Designing a minibinder against a MarR family regulator

A binder for this site must fit a chemically mixed surface, where arginines, glutamates and neutral polar side chains lie among nonpolar patches, mostly on helices. Covering the nonpolar parts is useful only if the neighbouring polar groups keep water or find partners. The target is a DNA-binding transcriptional regulator of the MarR family, from Nevskiaceae.

Target sequence: MPAKPPAPGFVSLVFEISRLYRLSFGRRAQHLKLTQPQSLALAAIAREPGLTQASLAEKLEVHPVTVTQLIDRLERSGWVSRESHENDRRAFRLHLTEQADPILSKLWALAREARAEAMRGLSEQEQQQLESLLLRVKANLLAEDASPRTRTRAG

The starting binder has 81 residues and meets the target with three helices.

Starting sequence: SDDDITEEEAVILWYAVRDLFEDVLGELAAEKDLDDDTFRELAREAIRRARRELAKLRPSPRMRETIEEKLQQVREMYGLD

The predicted pose of the binder on its target:
């Protein structure tokens, strides 16, 4: 049987949804006097305490210098603290302080609003199914990234 | 519509604009202890330089319009206006 062509648009949809969701979240956070990268940084650190600045730059898709500027600002606000990596004194791991709790509460409310708008018209079951399917796709990609590329043959 | 930039083209243009902007901003802001106002001014300059660099590629009128839309989204991301 002839193979079906790949469904066009999946990769484009994933990238566009990510970009559009970040814009929606950032626009909602503007009245909190936070830029989109600042609001996304707070959310990322909250979800992944101990995240390095390098990992944060990758997740936010911004230059490492920009991450330094973002973290300096958030640290001056008392919301973020830097912790030296256990065996790497040149790396910092990022944590939220208790002073961040009020701004995080506001950010989570805005994130729920952005999610609700993005999911408008989908039933609860459809939303759960979409998330489940996306988690499976993510797991497949993570497994591929972890695959050994120079593994020697087992003798 | 058939006359608009396709979704795939829009993704490519977004990442081209974003990557160029971030590279220029990184160069302008390197090794500086910047307050928010100064950083914002460097981001505005990075947008101006990115626009000039992208213009050198002689984009079609439709690509130019899309590039400007993406640059405006960068302005919104950083609270530049």
């Amino acid at each position: 049987m002839p193979a079906k062509p790949p469904a066009p648009g999946f990769v484009s949809l994933v990238f566009e949804i990510s970009r559009l969701y970040r814009l929606s979240f950032g626009r909602r956070a503007q009245h909190l006097k936070l830029t989109q990268p600042q609001s996304l940084a707070l959310a990322a650190i909250a979800r992944e305490p101990g995240l390095t600045q390098a990992s944060l730059a990758e997740k936010l898709e911004v230059h490492p210098v920009t991450v330094t500027q973002l973290i300096d600002r958030l640290e001056r606000s008392g919301w973020v603290s830097r912790e030296s990596h256990e065996n790497d004194r040149r790396a910092f791991r990022l944590h939220l302080t208790e002073q961040a709790d009020p701004i995080l509460s506001k950010l989570w409310a805005l994130a729920r609003e952005a999610r609700a708008e993005a999911m408008r018209g989908l039933s609860e079951q459809e939303q759960q199914q979409l998330e489940s399917l996306l988690l499976r796709v993510k797991a497949n990609l993570l497994a591929e990234d972890a695959s050994p590329r120079t593994r020697t043959r087992a003798g | 519509s058939d006359d608009d930039i396709t979704e795939e083209e829009a993704v490519i243009l977004w990442y081209a604009v974003r990557d160029l902007f971030e590279d220029v901003l990184g160069e302008l802001a390197a090794e500086k202890d910047l307050d928010d106002d100064t950083f914002r001014e460097l981001a505005r300059e990075a947008i101006r330089r990115a626009r000039r660099e992208l213009a050198k590629l002689r984009p079609s009128p439709r690509m130019r319009e899309t590039i400007e839309e993406k640059l405006q989204q960068v302005r919104e991301m950083y609270g530049l206006d």

All structures and effects here come from comparing computed models, and none is measured. Each round edits the best design so far, called the parent.

Round 1. The variant changing glutamine 73 to lysine is predicted to be strongly affinity-lowering. In the parent, Gln73 on the binder's third helix hydrogen-bonds to target Arg19 and rests against target Leu23. The variant cannot be placed on the target with confidence. Lysine probably fails here because it cannot accept a hydrogen bond from arginine and brings a repelling charge.

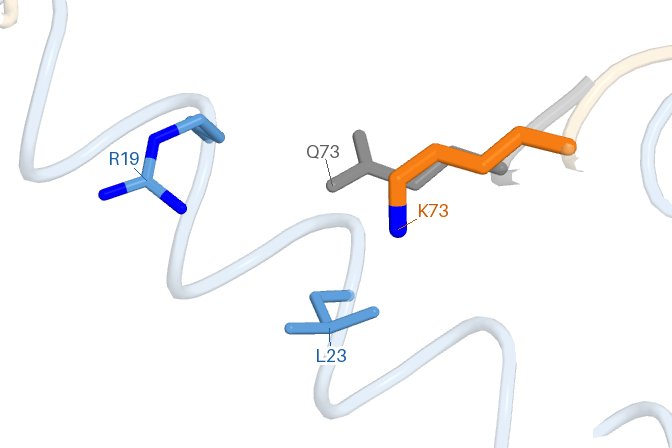
Glutamine 73 to lysine beside target Arg19 and Leu23, with the old side chain gray, the new one orange and target residues blue. In every panel, a dashed line is a polar contact in that particular model; the text counts only contacts that most of the models share.

Round 2. Changing isoleucine 5 to valine gives a binder predicted to be neither stronger nor weaker. Neither side chain at this loop position keeps steady contact with the target. Elsewhere, binder Arg18 and Glu22 lose their hydrogen bonds to the backbone of target Glu61 and His63, at no evident cost. The parent keeps isoleucine.

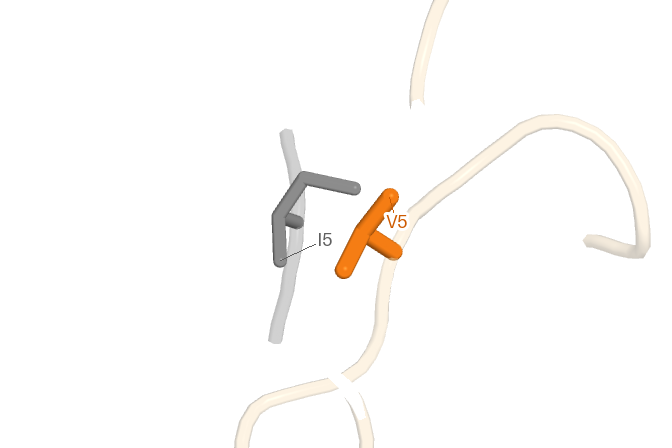
Isoleucine 5 to valine, with no target residue near enough to draw.

Round 3. With glutamate 22 changed to threonine, modelled engagement with the target fades. Glu22, on the first helix, lies against target Val62 and hydrogen-bonds to Thr66 and the backbone of His63. The variant has no dependable bound arrangement. The acidic group may be missed, and threonine's branching near the backbone also suits helices poorly.

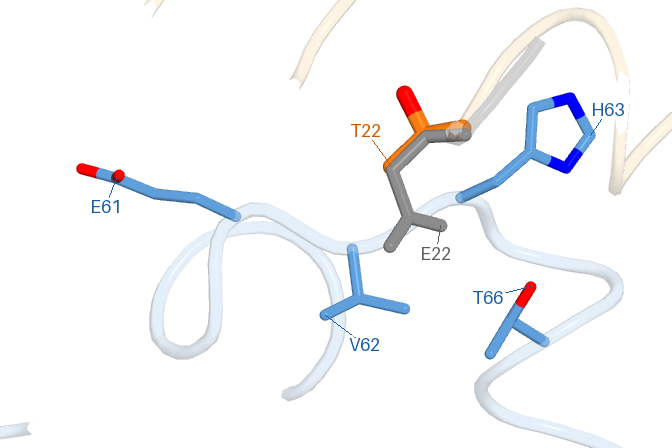
Glutamate 22 to threonine near target Glu61, Val62, His63 and Thr66.

Round 4. After the edit of arginine 18 to glutamine, the binder is expected to bind less readily. Arg18, also on the first helix, packs against target Glu61, forms a salt bridge with it and hydrogen-bonds to its backbone. With glutamine the complex becomes uncertain, suggesting that a shorter, neutral side chain is a poor partner for this acidic loop.

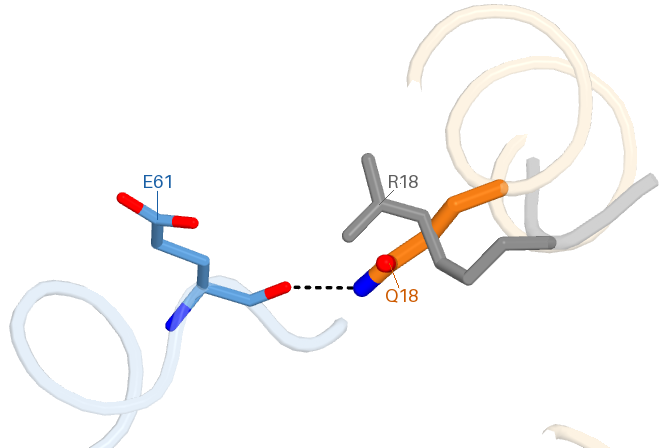
Arginine 18 to glutamine beside target Glu61.

Round 5. Versus the parent, the variant changing lysine 70 to alanine is predicted to be the weaker binder. Lys70, on the third helix, sits near target Arg19, so removing its charge might seem helpful. Yet the variant settles into no reliable position. The contacts do not explain this, although lysine may support the binder's own structure.

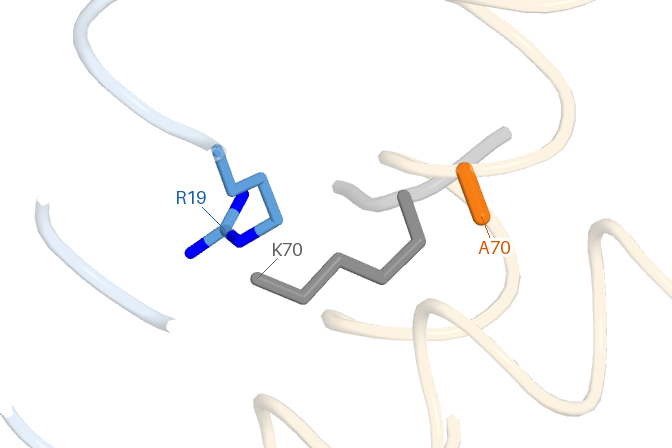
Lysine 70 to alanine near target Arg19.

Round 6. Changing arginine 18 to lysine is predicted to enhance affinity. Lys18 keeps the hydrogen bond to the backbone of target Glu61 but gives up the salt bridge and packing. Binder Tyr15 now packs against Glu61 and hydrogen-bonds to it. Perhaps the slimmer lysine leaves room for tyrosine while keeping the positive charge that glutamine lacks. This variant becomes the parent.

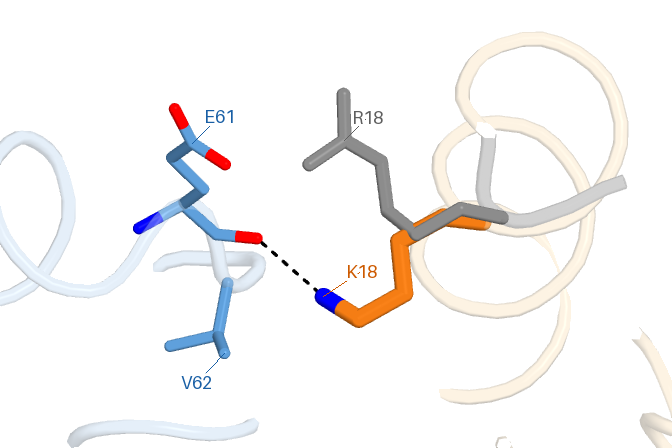
Arginine 18 to lysine beside target Glu61 and Val62.

Round 7. Built from the new parent, the variant changing glutamate 22 to lysine is modelled as a much weaker binder. Glutamate's contacts with target Val62, His63 and Thr66 give way to an uncertain complex. Lysine cannot accept hydrogen bonds, and it places a positive charge one helical turn from binder Lys18. Together with threonine, it points to a preference for an acid here.

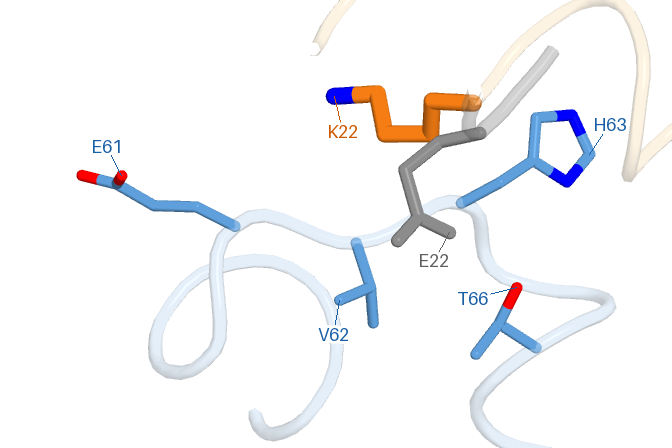
Glutamate 22 to lysine near target Glu61, Val62, His63 and Thr66.

Round 8. With glutamate 76 changed to glutamine, predicted engagement remains steady. This third-helix residue loses its packing and salt bridge with target Arg27, but its backbone still hydrogen-bonds to target Gln30. The ion pair apparently adds little, as often happens when water competes for both charges. The parent is unchanged.

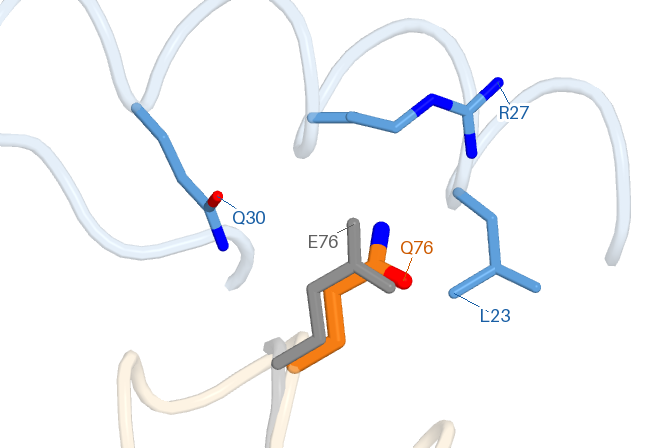
Glutamate 76 to glutamine near target Leu23, Arg27 and Gln30.

Round 9. Once alanine 29 is changed to valine, the binder is expected to bind more readily. This first-helix position keeps its backbone hydrogen bond to target Gln69, and valine now packs against that residue too. Binder Phe39 also gains contact with target Thr66. The extra methyl groups probably fill space along this target helix. Val29 is carried forward.

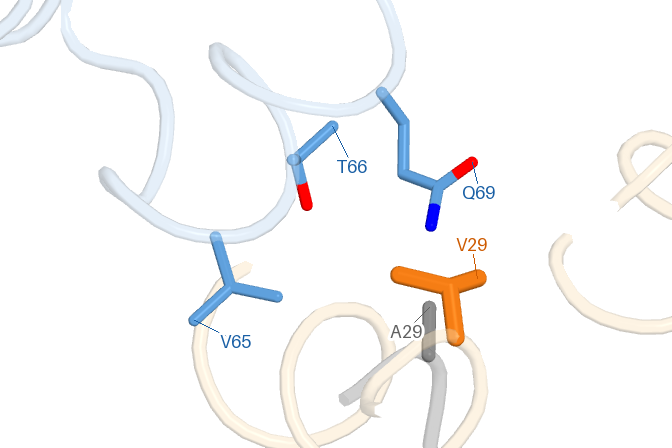
Alanine 29 to valine near target Val65, Thr66 and Gln69.

Round 10. The variant changing tyrosine 15 to histidine is predicted to bind about as well as the parent. Histidine, on the first helix, still packs against target Phe15 but loses both contacts with target Glu61. Ring packing may therefore be the main job here, which casts doubt on the Glu61 contacts as the explanation for round 6. Tyr15 stays.

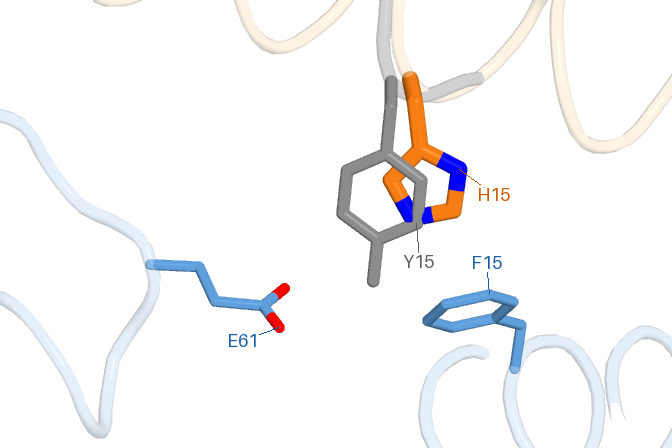
Tyrosine 15 to histidine near target Phe15 and Glu61.

Round 11. Changing glutamate 76 to tyrosine is predicted to lower affinity sharply. Tyrosine trades the salt bridge for packing against target Leu23, Arg27 and Gln30, and hydrogen-bonds to Gln30. Elsewhere, binder Val29 loses its hydrogen bond to target Gln69, and binder Phe39 parts from target Thr66. Since glutamine is tolerated, bulk is a likelier cause than lost charge: the ring may shift the whole binder.

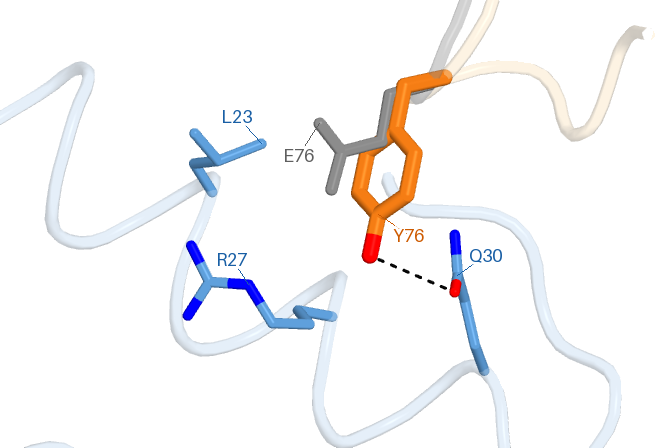
Glutamate 76 to tyrosine near target Leu23, Arg27 and Gln30.

Round 12. Editing aspartate 36 to glutamine yields a weaker binder in the model. Asp36, on the second helix, packs against target Arg73 and forms a salt bridge with it. Glutamine retains only the packing. Unlike the ion pair at binder position 76, this one appears to matter.

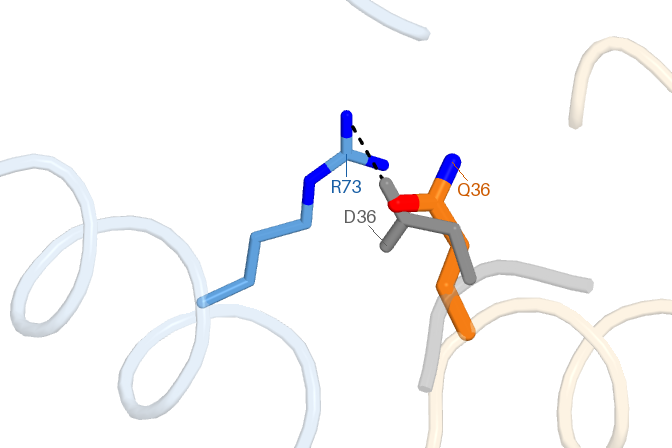
Aspartate 36 to glutamine beside target Arg73.

Round 13. With tyrosine 78 changed to glutamine, predicted engagement falls steeply. Tyr78, on the third helix, packs against target Pro37, whereas glutamine only grazes Thr35 and Pro37. Binder Phe39 also loses contact with target Thr66. An aromatic face stacks well on a proline ring, and a flexible amide probably cannot replace it.

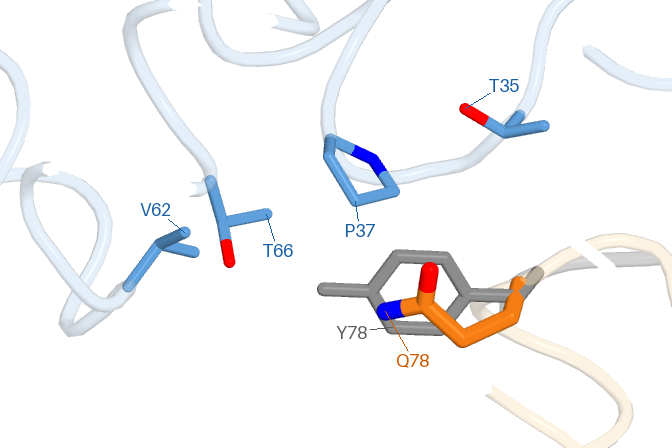
Tyrosine 78 to glutamine near target Thr35, Pro37, Val62 and Thr66.

Round 14. After the edit of glycine 26 to alanine, the binder is expected to bind more readily. Glycine, within the first helix, merely brushes target His63, Val65 and Thr66, while alanine packs against His63 and Val65. The methyl group likely fills a small gap, and it may also steady the helix. Ala26 joins the parent.

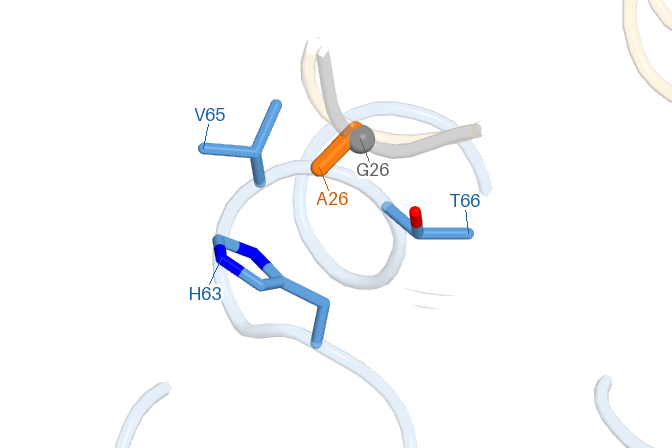
Glycine 26 to alanine near target His63, Val65 and Thr66.

Round 15. Versus the parent, the variant changing aspartate 36 to glutamate is predicted to be an equally good binder. Glutamate keeps the salt bridge with target Arg73 and also packs against it. Because the similarly sized glutamine fares worse, charge seems to count for more than length. Asp36 is retained.

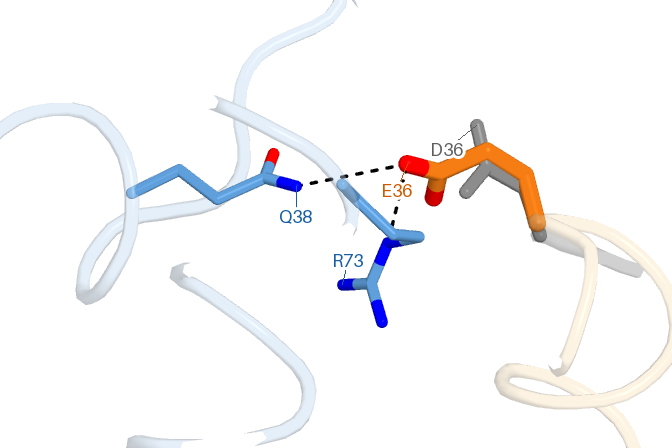
Aspartate 36 to glutamate near target Gln38 and Arg73.

Round 16. Two edits together, glutamate 22 to aspartate and aspartate 33 to asparagine, are predicted to enhance affinity. Glu22 packs against target Val62 and hydrogen-bonds to the His63 backbone, whereas Asp22 has only glancing contact with Glu61, Val62 and His63. In a binder loop, Asn33 exchanges a salt bridge with target Arg76 for a faint touch. These thinner contacts do not explain the gain, and neither edit can be credited alone. Both are carried forward.

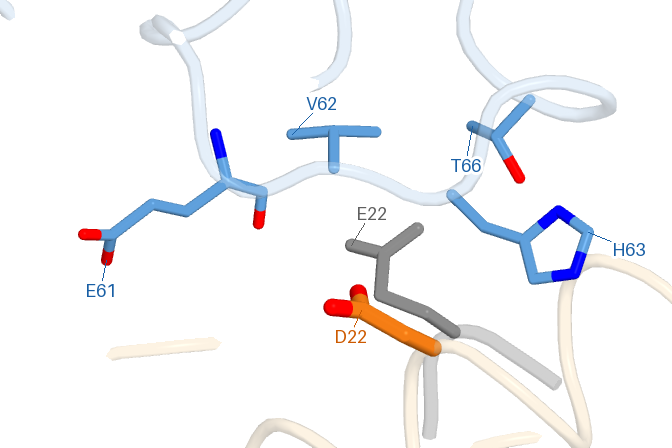
Glutamate 22 to aspartate near target Glu61, Val62, His63 and Thr66.

Round 17. Changing leucine 25 to asparagine produces a far weaker binder in the model. Leu25, on the first helix, has only marginal contact with target Thr66, yet the variant has no trustworthy placement. So slight a contact hardly accounts for the loss. Leucine may instead support the binder's fold, a role ill suited to polar, helix-weakening asparagine.

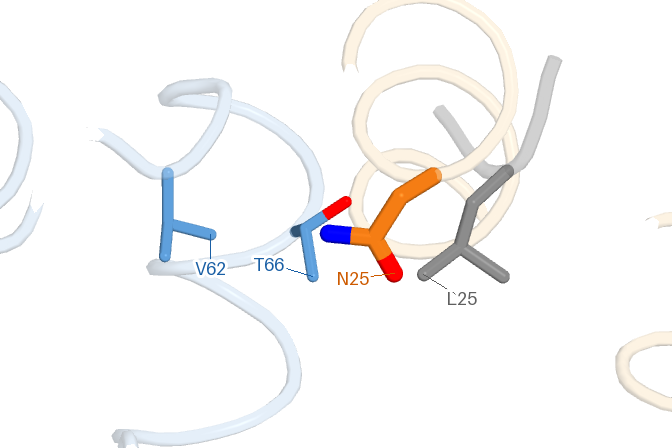
Leucine 25 to asparagine near target Val62 and Thr66, with the variant laid onto the parent's pose.

Round 18. With tryptophan 14 changed to aspartate, modelled engagement fades. Trp14, on the first helix, packs against target Arg19, while aspartate makes no lasting contact. Binder Val11 loses its packing on target Ser12, and binder Tyr15 its hydrogen bond to target Glu61, although binder Asn33 gains one to target Arg76. The broad ring evidently offers something that a short acid cannot, despite its complementary charge.

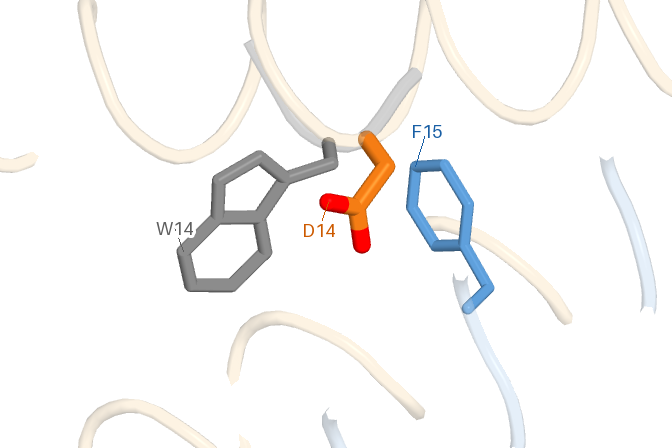
Tryptophan 14 to aspartate near target Phe15, with the old binder laid onto the new pose.

The best design is the parent established in round 16, carrying Lys18, Asp22, Ala26, Val29 and Asn33. Its interface is modelled with confidence, and it is predicted to bind far better than the starting design.

Final sequence: SDDDITEEEAVILWYAVKDLFDDVLAELVAEKNLDDDTFRELAREAIRRARRELAKLRPSPRMRETIEEKLQQVREMYGLD

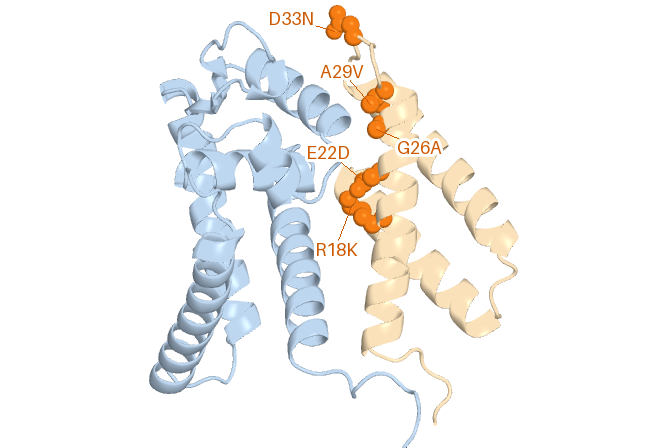
The final complex, with the target pale blue, the binder pale orange and side chains that differ from the start as orange spheres.

Against this target, the predictions favor rings at three binder positions: tryptophan at 14 against target Arg19, tyrosine or histidine at 15 against target Phe15, and tyrosine at 78 against target Pro37. They also favor modest nonpolar side chains along the first helix, with alanine at 26 against target His63 and Val65, and valine at 29 against target Gln69.

Among the binder's polar positions, they favor glutamine at 73 as a partner for target Arg19, lysine at 18 beside target Glu61, and either acid at 36 opposite target Arg73. Position 22 seems to prefer an acid, though aspartate is tested only together with Asn33. Position 76 accepts glutamate or glutamine. Binder Leu25 and Lys70 are worth keeping even though their contacts do not show why.

The changes to avoid in the binder are lysine at 22 or 73, threonine at 22, a bulky ring at 76, loss of charge at 18 or 36, and small polar replacements for the rings at 14 and 78. Added contacts are no guarantee of better predicted binding, so each edit is best judged by how the whole interface responds.